# Side-chain swaps in a minibinder against a halobacterial TrmB-domain protein

A phenylalanine flanked by two aspartates marks this binding site, setting an oily ring between negative charges on a target strand. The starting 66-residue minibinder pairs a strand with each side of that strand and lays helices against the target helices nearby. The target is a transcription regulator TrmB N-terminal domain-containing protein from Halobacteria.

Target sequence: MSTTDNTPLSRKRLHSVFEQLANDRKLDILGYAAEHGQFPVTDLKDEFGFPHTTAHEYCRDLAEAGLLYREKGKPAVYSPVDFDIHLSLDAISTAVAAESETVDYMLAEYGDGIVEEVLDIWERVDAGELTYREASANLEMTHADFLRLAAELELFDR

Starting binder: SSSFRFSLHLRFRDVLRHARREGRRDPEVRRRYSEFFRLIRDLLRGGRPFLRAAGFSISVEVTFHN

Here is the predicted structure of the unmutated complex.
Amino acid sequence: MSTTDNTPLSRKRLHSVFEQLANDRKLDILGYAAEHGQFPVTDLKDEFGFPHTTAHEYCRDLAEAGLLYREKGKPAVYSPVDFDIHLSLDAISTAVAAESETVDYMLAEYGDGIVEEVLDIWERVDAGELTYREASANLEMTHADFLRLAAELELFDR
Amino acid sequence: SSSFRFSLHLRFRDVLRHARREGRRDPEVRRRYSEFFRLIRDLLRGGRPFLRAAGFSISVEVTFHN
Repeated sequence: MSTTDNTPLSRKRLHSVFEQLANDRKLDILGYAAEHGQFPVTDLKDEFGFPHTTAHEYCRDLAEAGLLYREKGKPAVYSPVDFDIHLSLDAISTAVAAESETVDYMLAEYGDGIVEEVLDIWERVDAGELTYREASANLEMTHADFLRLAAELELFDR
Repeated sequence: SSSFRFSLHLRFRDVLRHARREGRRDPEVRRRYSEFFRLIRDLLRGGRPFLRAAGFSISVEVTFHN
């Protein structure tokens, strides 16, 4: 039975999680949570010397990314979220066989930066700020080419 | 060979405890963990076409318990 039909997190969510984990002070908070369980923000001021506003901001950011639970109260308390990370790195030794004719066409037709532009504008499509047609018009791509490139970049598998 | 796969499974609670303990002995250990996660963040942003030029791809899965 496959365990991967429902990818646990989208690429956008994964990027958000690793953006938090890339901050060493936030890693310190998560380590504290793993050792102590529930804690109020004032524990972090005592343990790490963070300014009050900074400690609150870090805990808010971690909770918004799903890496801490927040319980309302006087004071609010935070607790660790339990999770695992699985990494797979695949080397593609026959890169020519894996080369995408669609990507090659799009680079030739719209310029070397078009892949990055589509990735950037896709965040606005996901946020509901733009439709697919509006996004393609902004990039001066045909609607069909935009959708083909988005499919090739696996942007629809969220 | 034509391809190979390298896989790593991290029990994040245990990694955090190790990073905290070792970070008291060597302050750079904590920064190495954050730099590793920054690399993963940046690879996720790049997408498959960027990784094609580098000759590899990365797949990341995060599993929340409860």

All structures and outcomes here are computed predictions, not measurements. Each variant carries one or more swaps in the binder and is compared with the reference, meaning the best design so far.

## p.Ile58Leu

The predicted call on p.Ile58Leu is enhanced binding. In the binder's second strand, isoleucine rests against target Leu87 and Leu89, whereas leucine only grazes target Ser88 and Leu89. Binder Ser2 also loses its backbone hydrogen bond to target Ser93, so the contacts do not explain the gain. The swap is carried forward.

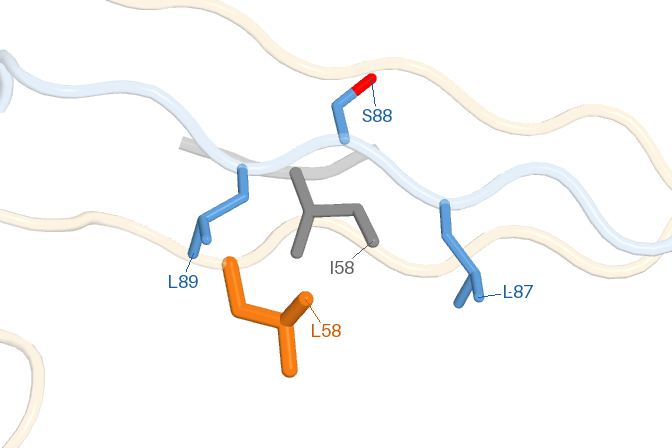
The p.Ile58Leu swap, with the old side chain gray, the new one orange, and target Leu87, Ser88 and Leu89 blue. These views use one predicted model apiece and draw its polar contacts as dashes; the discussion ignores those that don't recur across predictions.

## p.Leu10Gln/p.Val62Tyr/p.His65Met

With p.Leu10Gln/p.Val62Tyr/p.His65Met in place, predicted binding is far weaker than for the reference, which stands. Beforehand, binder Leu10 pairs with target Ile85, binder Val62 nestles among target Leu9, Leu14, Phe18 and Phe83, and binder His65 hydrogen-bonds to target Asp84. The variant cannot be placed reliably on the target. Polar glutamine and bulky tyrosine may suit these nonpolar strand sites poorly, but no single swap can be blamed.

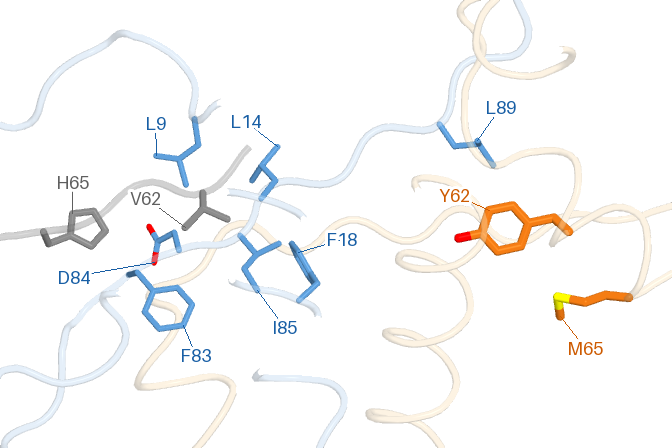
The p.Val62Tyr/p.His65Met swaps, laid onto the earlier pose near target Leu9, Leu14, Phe18, Phe83 and Asp84.

## p.Leu10Ile/p.Phe12His/p.Pro49Met

If the binder takes on p.Leu10Ile/p.Phe12His/p.Pro49Met, its engagement is expected to be impaired. In its first helix, Phe12 lies against target Leu21, Phe83 and Ile85. Histidine leaves Leu21 and Ile85 and hydrogen-bonds to the target backbone at Val81 and Phe83, perhaps a poor trade for nonpolar burial. Binder Ile10 retains target Ile85, and binder Met49 brushes target Ser100 and Glu152, though either swap could contribute. None is kept.

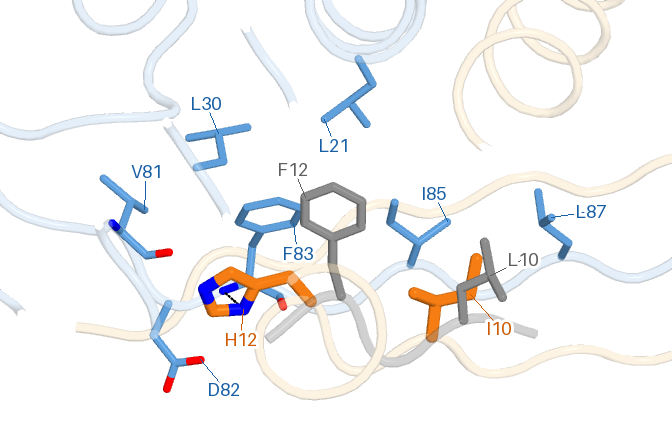
The p.Leu10Ile/p.Phe12His swaps with target Leu21, Val81, Phe83 and Ile85.

## p.Arg5Ser

The p.Arg5Ser swap is predicted to leave complex formation essentially unaffected. In the binder's first strand, a salt bridge to target Asp90 becomes a hydrogen bond to the same residue. A small polar partner apparently suffices there, and the reference stays.

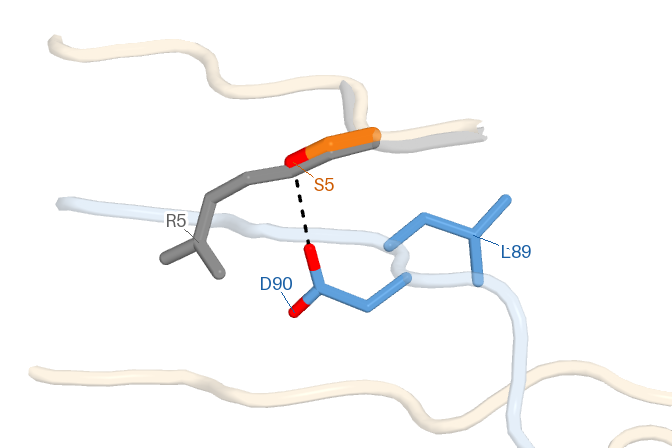
The p.Arg5Ser swap beside target Leu89 and Asp90, with the old binder laid onto the new pose.

## p.His9Thr/p.Leu10Ile/p.Gly55Ser

The modelled affinity conferred by p.His9Thr/p.Leu10Ile/p.Gly55Ser trails that of the reference by a wide margin. Binder Thr9 keeps histidine's hydrogen bond to target His86 but loses the one to Asp84, which gains a salt bridge from binder Arg11. Binder Ile10 and Ser55 preserve their backbone bonds to target Ile85 and Ile92, respectively. These modest changes hardly explain the drop. The loop may need glycine's flexibility, or isoleucine's branching may fit poorly, but neither is tested alone. The variant is set aside.

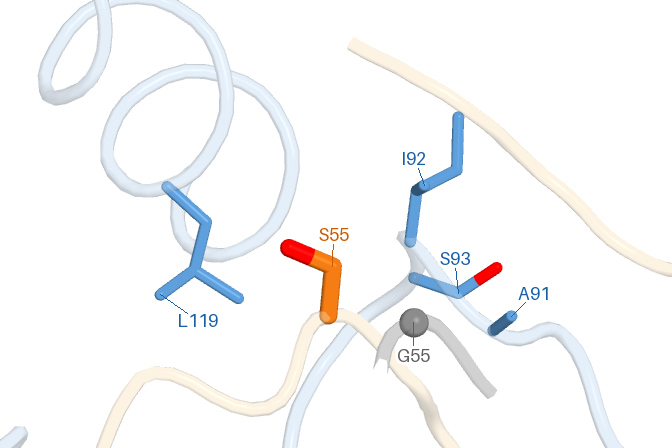
The p.Gly55Ser swap with target Ala91, Ile92, Ser93 and Leu119.

## p.Phe12Met

According to the prediction, the p.Phe12Met variant binds far better than the reference. Methionine meets the same target residues, Leu21, Phe83 and Ile85, and keeps the backbone bond to Phe83. Elsewhere, binder Arg21 replaces binder Arg24 in a salt bridge to target Glu35. The contacts alone do not explain so large a gain, but a flexible nonpolar chain may settle between the target's helix and strand more comfortably than a rigid ring. This becomes the reference.

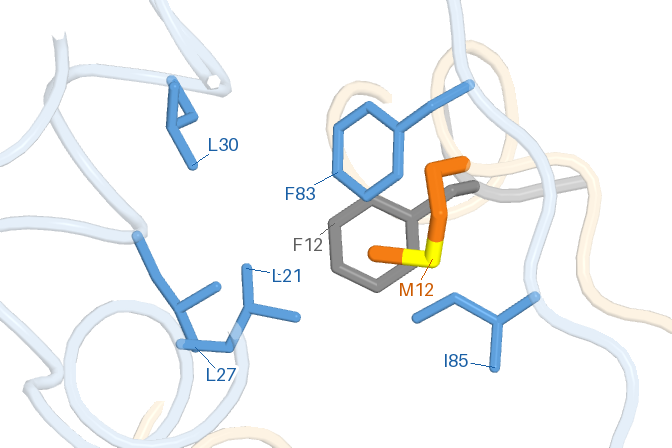
The p.Phe12Met swap among target Leu21, Leu27, Leu30, Phe83 and Ile85.

## p.Arg20Tyr/p.Ser34Val/p.Arg48Leu

For p.Arg20Tyr/p.Ser34Val/p.Arg48Leu, the predicted call is enhanced binding. In the binder's first helix, Arg20 forms salt bridges to target Glu35 and Glu47. Tyrosine gives these up but hydrogen-bonds to Glu47, stays against target Gly31, Tyr32 and Glu35, and reaches Phe48. A ring with a polar tip plausibly suits this aromatic and acidic patch.

Binder Val34 touches target Ala22 and Asp24 as serine does, while binder Leu48 skims target Arg11 where arginine has no stable partner. The credit belongs to the set, and all three swaps are carried forward.

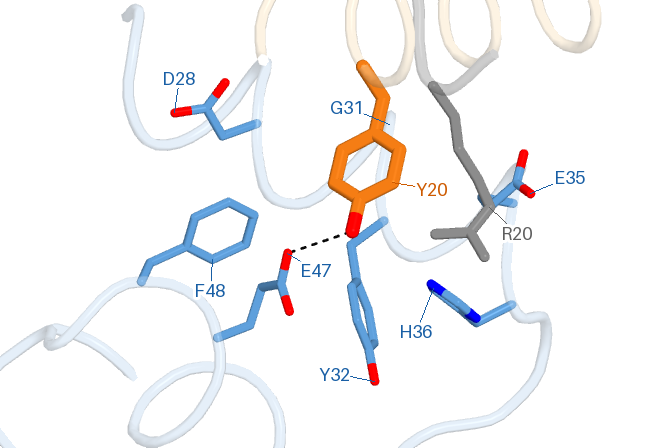
The p.Arg20Tyr swap with target Gly31, Tyr32, Glu35, Glu47 and Phe48.

## p.Arg17Tyr/p.Ala53Ile/p.Val60Asn

With p.Arg17Tyr/p.Ala53Ile/p.Val60Asn in place, computed binding is far weaker. Val60, in the binder's second strand, sits among target Leu14, Phe18 and Leu87. Asparagine holds none of them, and the pose shifts. An amide in this oily cluster is a plausible cause, although binder Tyr17 also forfeits arginine's salt bridge to target Glu35, and binder Ile53 loses alanine's faint contact with target Ser100. The reference stands.

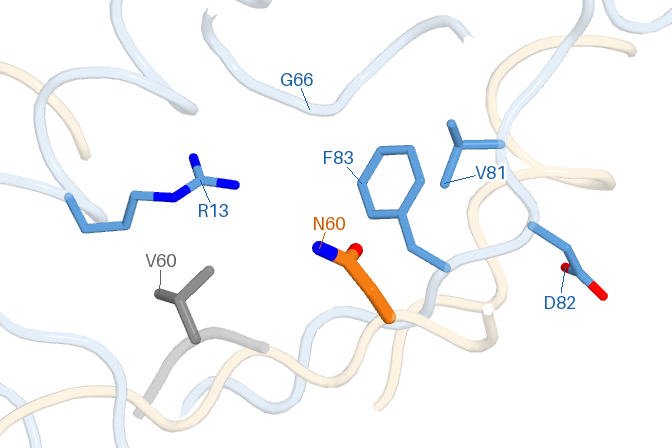
The p.Val60Asn swap near target Arg13, Gly66, Val81 and Phe83, with the old binder laid onto the new pose.

## p.His9Arg

If the binder takes on p.His9Arg, its engagement is expected to be preserved. Histidine in the first strand hydrogen-bonds to target Asp84 and His86, while arginine only brushes target Ile85 and His86. Those bonds appear dispensable, which makes the lost Asp84 bond a weak explanation for the earlier variant containing Thr9. His9 stays.

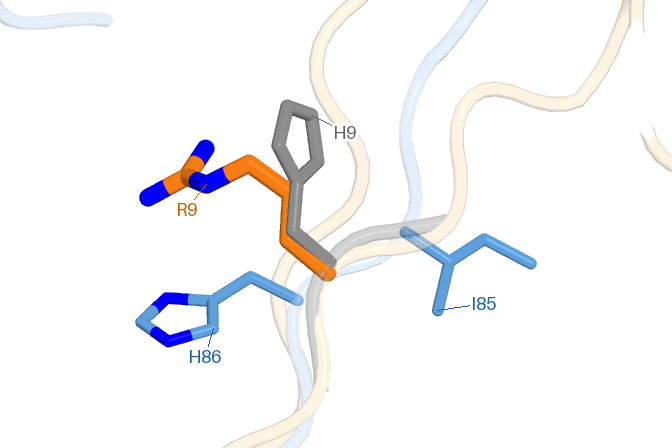
The p.His9Arg swap beside target Ile85 and His86, with the old binder laid onto the new pose.

## p.Val34Trp

The p.Val34Trp swap leaves predicted complex formation about the same. From the binder's second helix, tryptophan keeps target Ala22 and Asp24, adds Asn23 and Leu27, and hydrogen-bonds to the Ala22 backbone. Binder Met12 meanwhile loses target Leu21, so gains and losses may cancel. Valine is retained.

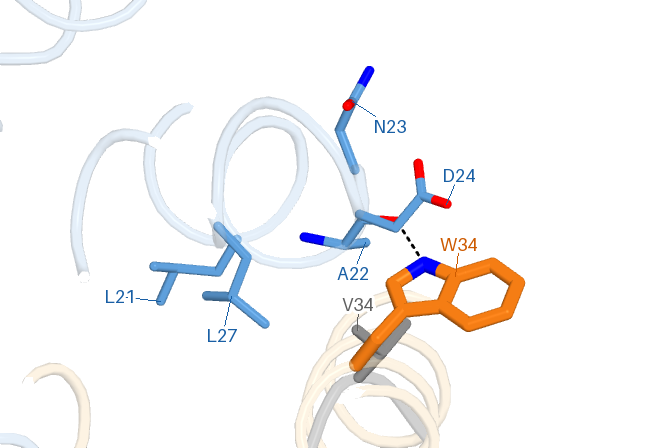
The p.Val34Trp swap with target Leu21, Ala22, Asn23, Asp24 and Leu27.

## p.Phe6Leu

The computed affinity conferred by p.Phe6Leu roughly equals that of the reference. Either residue joins the binder's first strand to target Leu89 through a backbone hydrogen bond, which needs no aromatic ring. The swap is not kept.

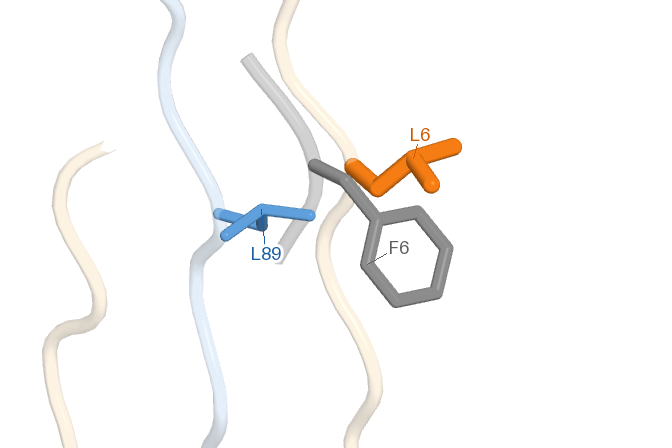
The p.Phe6Leu swap beside target Leu89.

## p.Ile40Met

According to the prediction, the p.Ile40Met variant binds much like the reference. Isoleucine in the binder's second helix touches target Phe18, and methionine extends to target Leu87 as well. Either nonpolar chain seems adequate, and Ile40 stays.

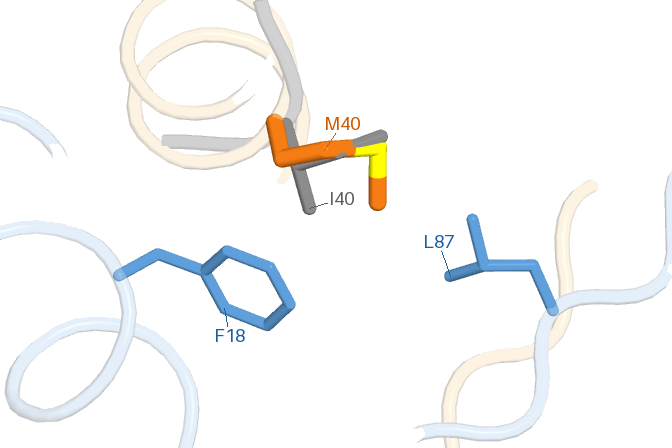
The p.Ile40Met swap with target Phe18 and Leu87.

## p.Ala54Met

The predicted call on p.Ala54Met is no real change in binding. Neither residue makes a lasting target contact from the binder's third helix, so the longer chain seems to have nothing to grip. Binder Arg52 loses target Ile92 without evident cost. The reference is unchanged.

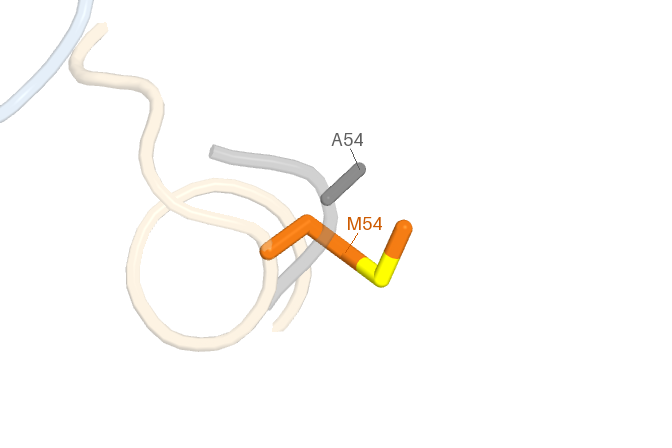
The p.Ala54Met swap, with the old binder laid onto the new pose and no target residue close enough to draw.

## p.Val34Ala

With p.Val34Ala in place, modelled binding is about the same as for the reference. Alanine keeps target Asp24 but releases Ala22, while binder Arg30 regains contact with Asp24. Since alanine, valine and tryptophan fare alike, size seems to matter little at this helix position. Val34 stays.

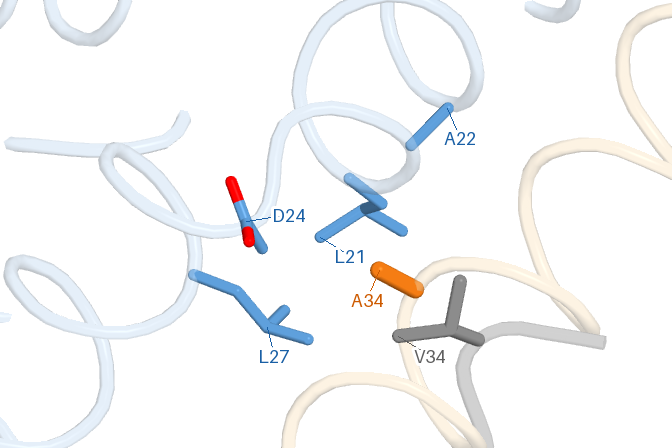
The p.Val34Ala swap with target Leu21, Ala22, Asp24 and Leu27.

## p.Phe37Trp

If the binder takes on p.Phe37Trp, its engagement is predicted to hold steady. From the second helix, both aromatics cover target Phe18, Leu21, Ala22 and Leu27. This nonpolar surface apparently accepts the larger ring without rewarding it, and Phe37 remains.

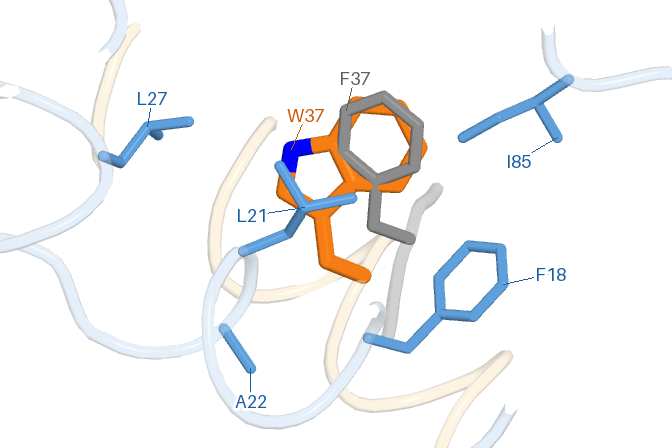
The p.Phe37Trp swap with target Phe18, Leu21, Ala22, Leu27 and Ile85.

## p.Ser57Arg

The p.Ser57Arg swap is expected to have little effect on complex formation. In the binder's second strand, arginine preserves the backbone bond to target Asp90 and the contact with Ile92, adding a salt bridge to target Glu154. The cost of stripping water from the charges may offset their attraction. The reference stands.

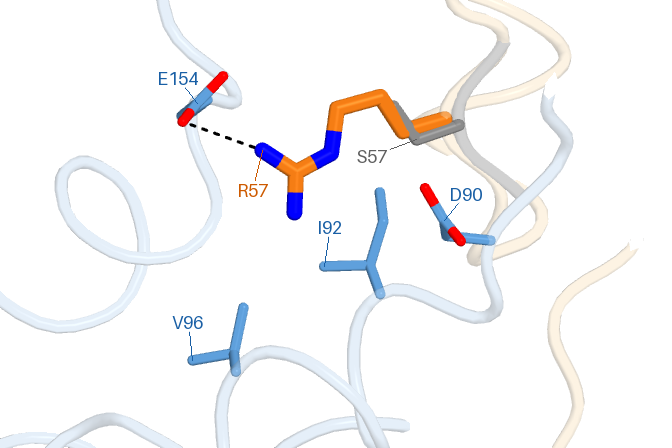
The p.Ser57Arg swap near target Asp90, Ile92 and Glu154, with the old binder laid onto the new pose.

## p.Arg5Ser/p.Phe56Leu/p.Ser57Arg

The predicted affinity conferred by p.Arg5Ser/p.Phe56Leu/p.Ser57Arg about matches that of the reference. The salt bridge to target Asp90 passes from binder position 5 to binder Arg57, with Ser5 supplying a hydrogen bond. Binder Leu56 keeps phenylalanine's contact with target Leu89 but not Ala91. This end of the sheet appears to tolerate rearranged side chains, and none of the swaps is adopted.

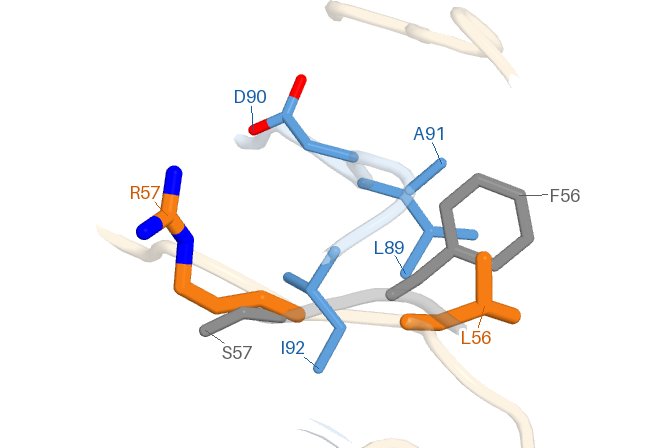
The p.Phe56Leu/p.Ser57Arg swaps with target Leu89, Asp90, Ala91 and Ile92.

## p.Arg17Lys/p.Arg38Thr/p.Ser59Thr

According to the prediction, the p.Arg17Lys/p.Arg38Thr/p.Ser59Thr variant binds about as well as the reference. Binder Lys17 lies against target Ala34 and Glu35 without arginine's salt bridge, and binder Thr38 has only a glancing hold on target Ala22. Binder Thr59 maintains the backbone bond to target Ser88. A new salt bridge from binder Arg13 to target Asp82 may offset the losses. The reference stays.

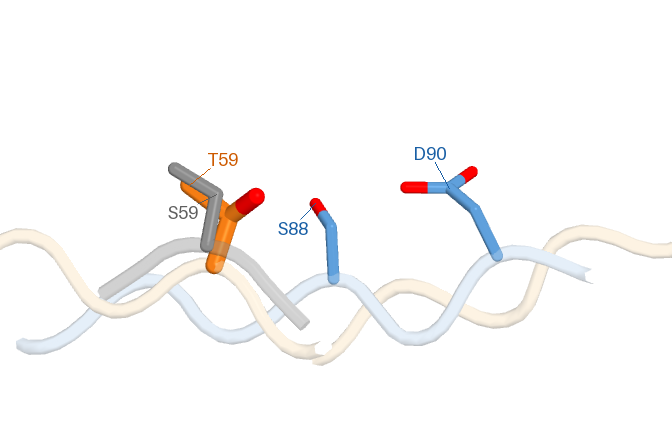
The p.Ser59Thr swap with target Ser88 and Asp90.

## p.Leu16Ala

For p.Leu16Ala, the predicted call is essentially unchanged binding. Leucine in the binder's first helix meets target Leu27 and Leu30, whereas alanine reaches only Leu30. Binder Arg13 gains contacts with target Ala34, Pro80 and Asp82, possibly compensating. The swap is not carried forward.

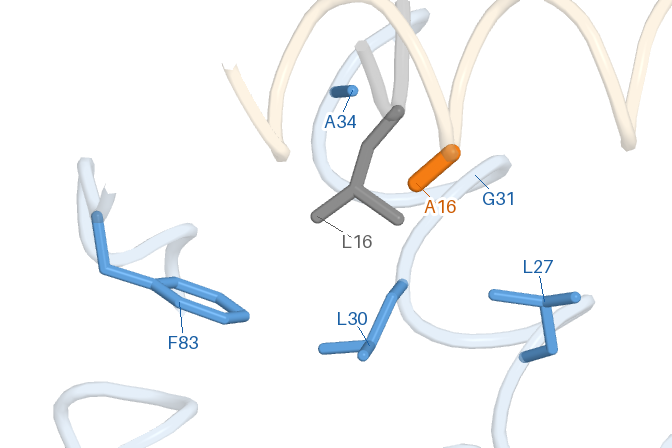
The p.Leu16Ala swap with target Leu27, Leu30, Gly31, Ala34 and Phe83.

## The resulting design

The best design overall carries p.Phe12Met/p.Arg20Tyr/p.Ser34Val/p.Arg48Leu/p.Ile58Leu. It is predicted to bind far better than the start, with a confidently modelled interface.

Final binder: SSSFRFSLHLRMRDVLRHAYREGRRDPEVRRRYVEFFRLIRDLLRGGLPFLRAAGFSLSVEVTFHN

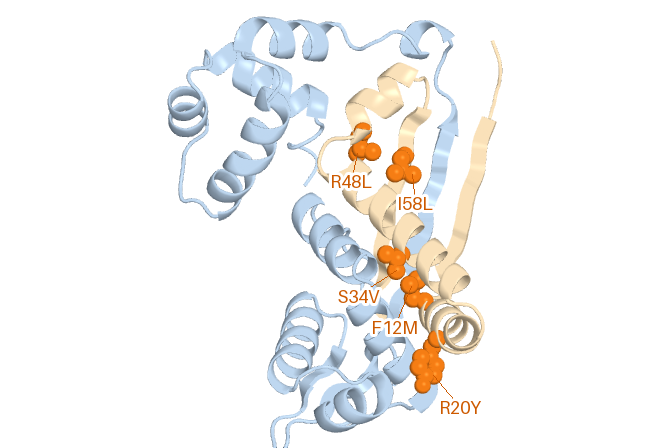
The whole final complex, with the target pale blue, the binder pale orange, and side chains that differ from the start as orange spheres.

## What this target wants from a binder

The predictions favor backbone pairing along both sides of the target stretch from Asp82 to Ile92, supported by nonpolar side chains. The clearest preferences, each tested alone, are methionine over phenylalanine at binder position 12, against target Leu21, Phe83 and Ile85, and leucine over isoleucine at binder position 58, beside target Leu89. Binder Tyr20 appears well matched to target Tyr32, Glu47 and Phe48, though it shares its gain with Val34 and Leu48. Facing target Phe18, binder position 37 accepts phenylalanine or tryptophan, and position 40 accepts isoleucine or methionine.

The predictions also favor retaining binder Leu10, Gly55, Val60, Val62 and His65. Polar residues at binder positions 10, 12 and 60, isoleucine at 10, serine at 55 and a bulky ring at 62 all occur in poorer variants, so they are best avoided, with the caveat that each comes bundled with other swaps. Binder positions 5, 6, 9, 16, 34, 54 and 57 tolerate the single swaps tried, and extra bulk or an added salt bridge among them brings no predicted benefit.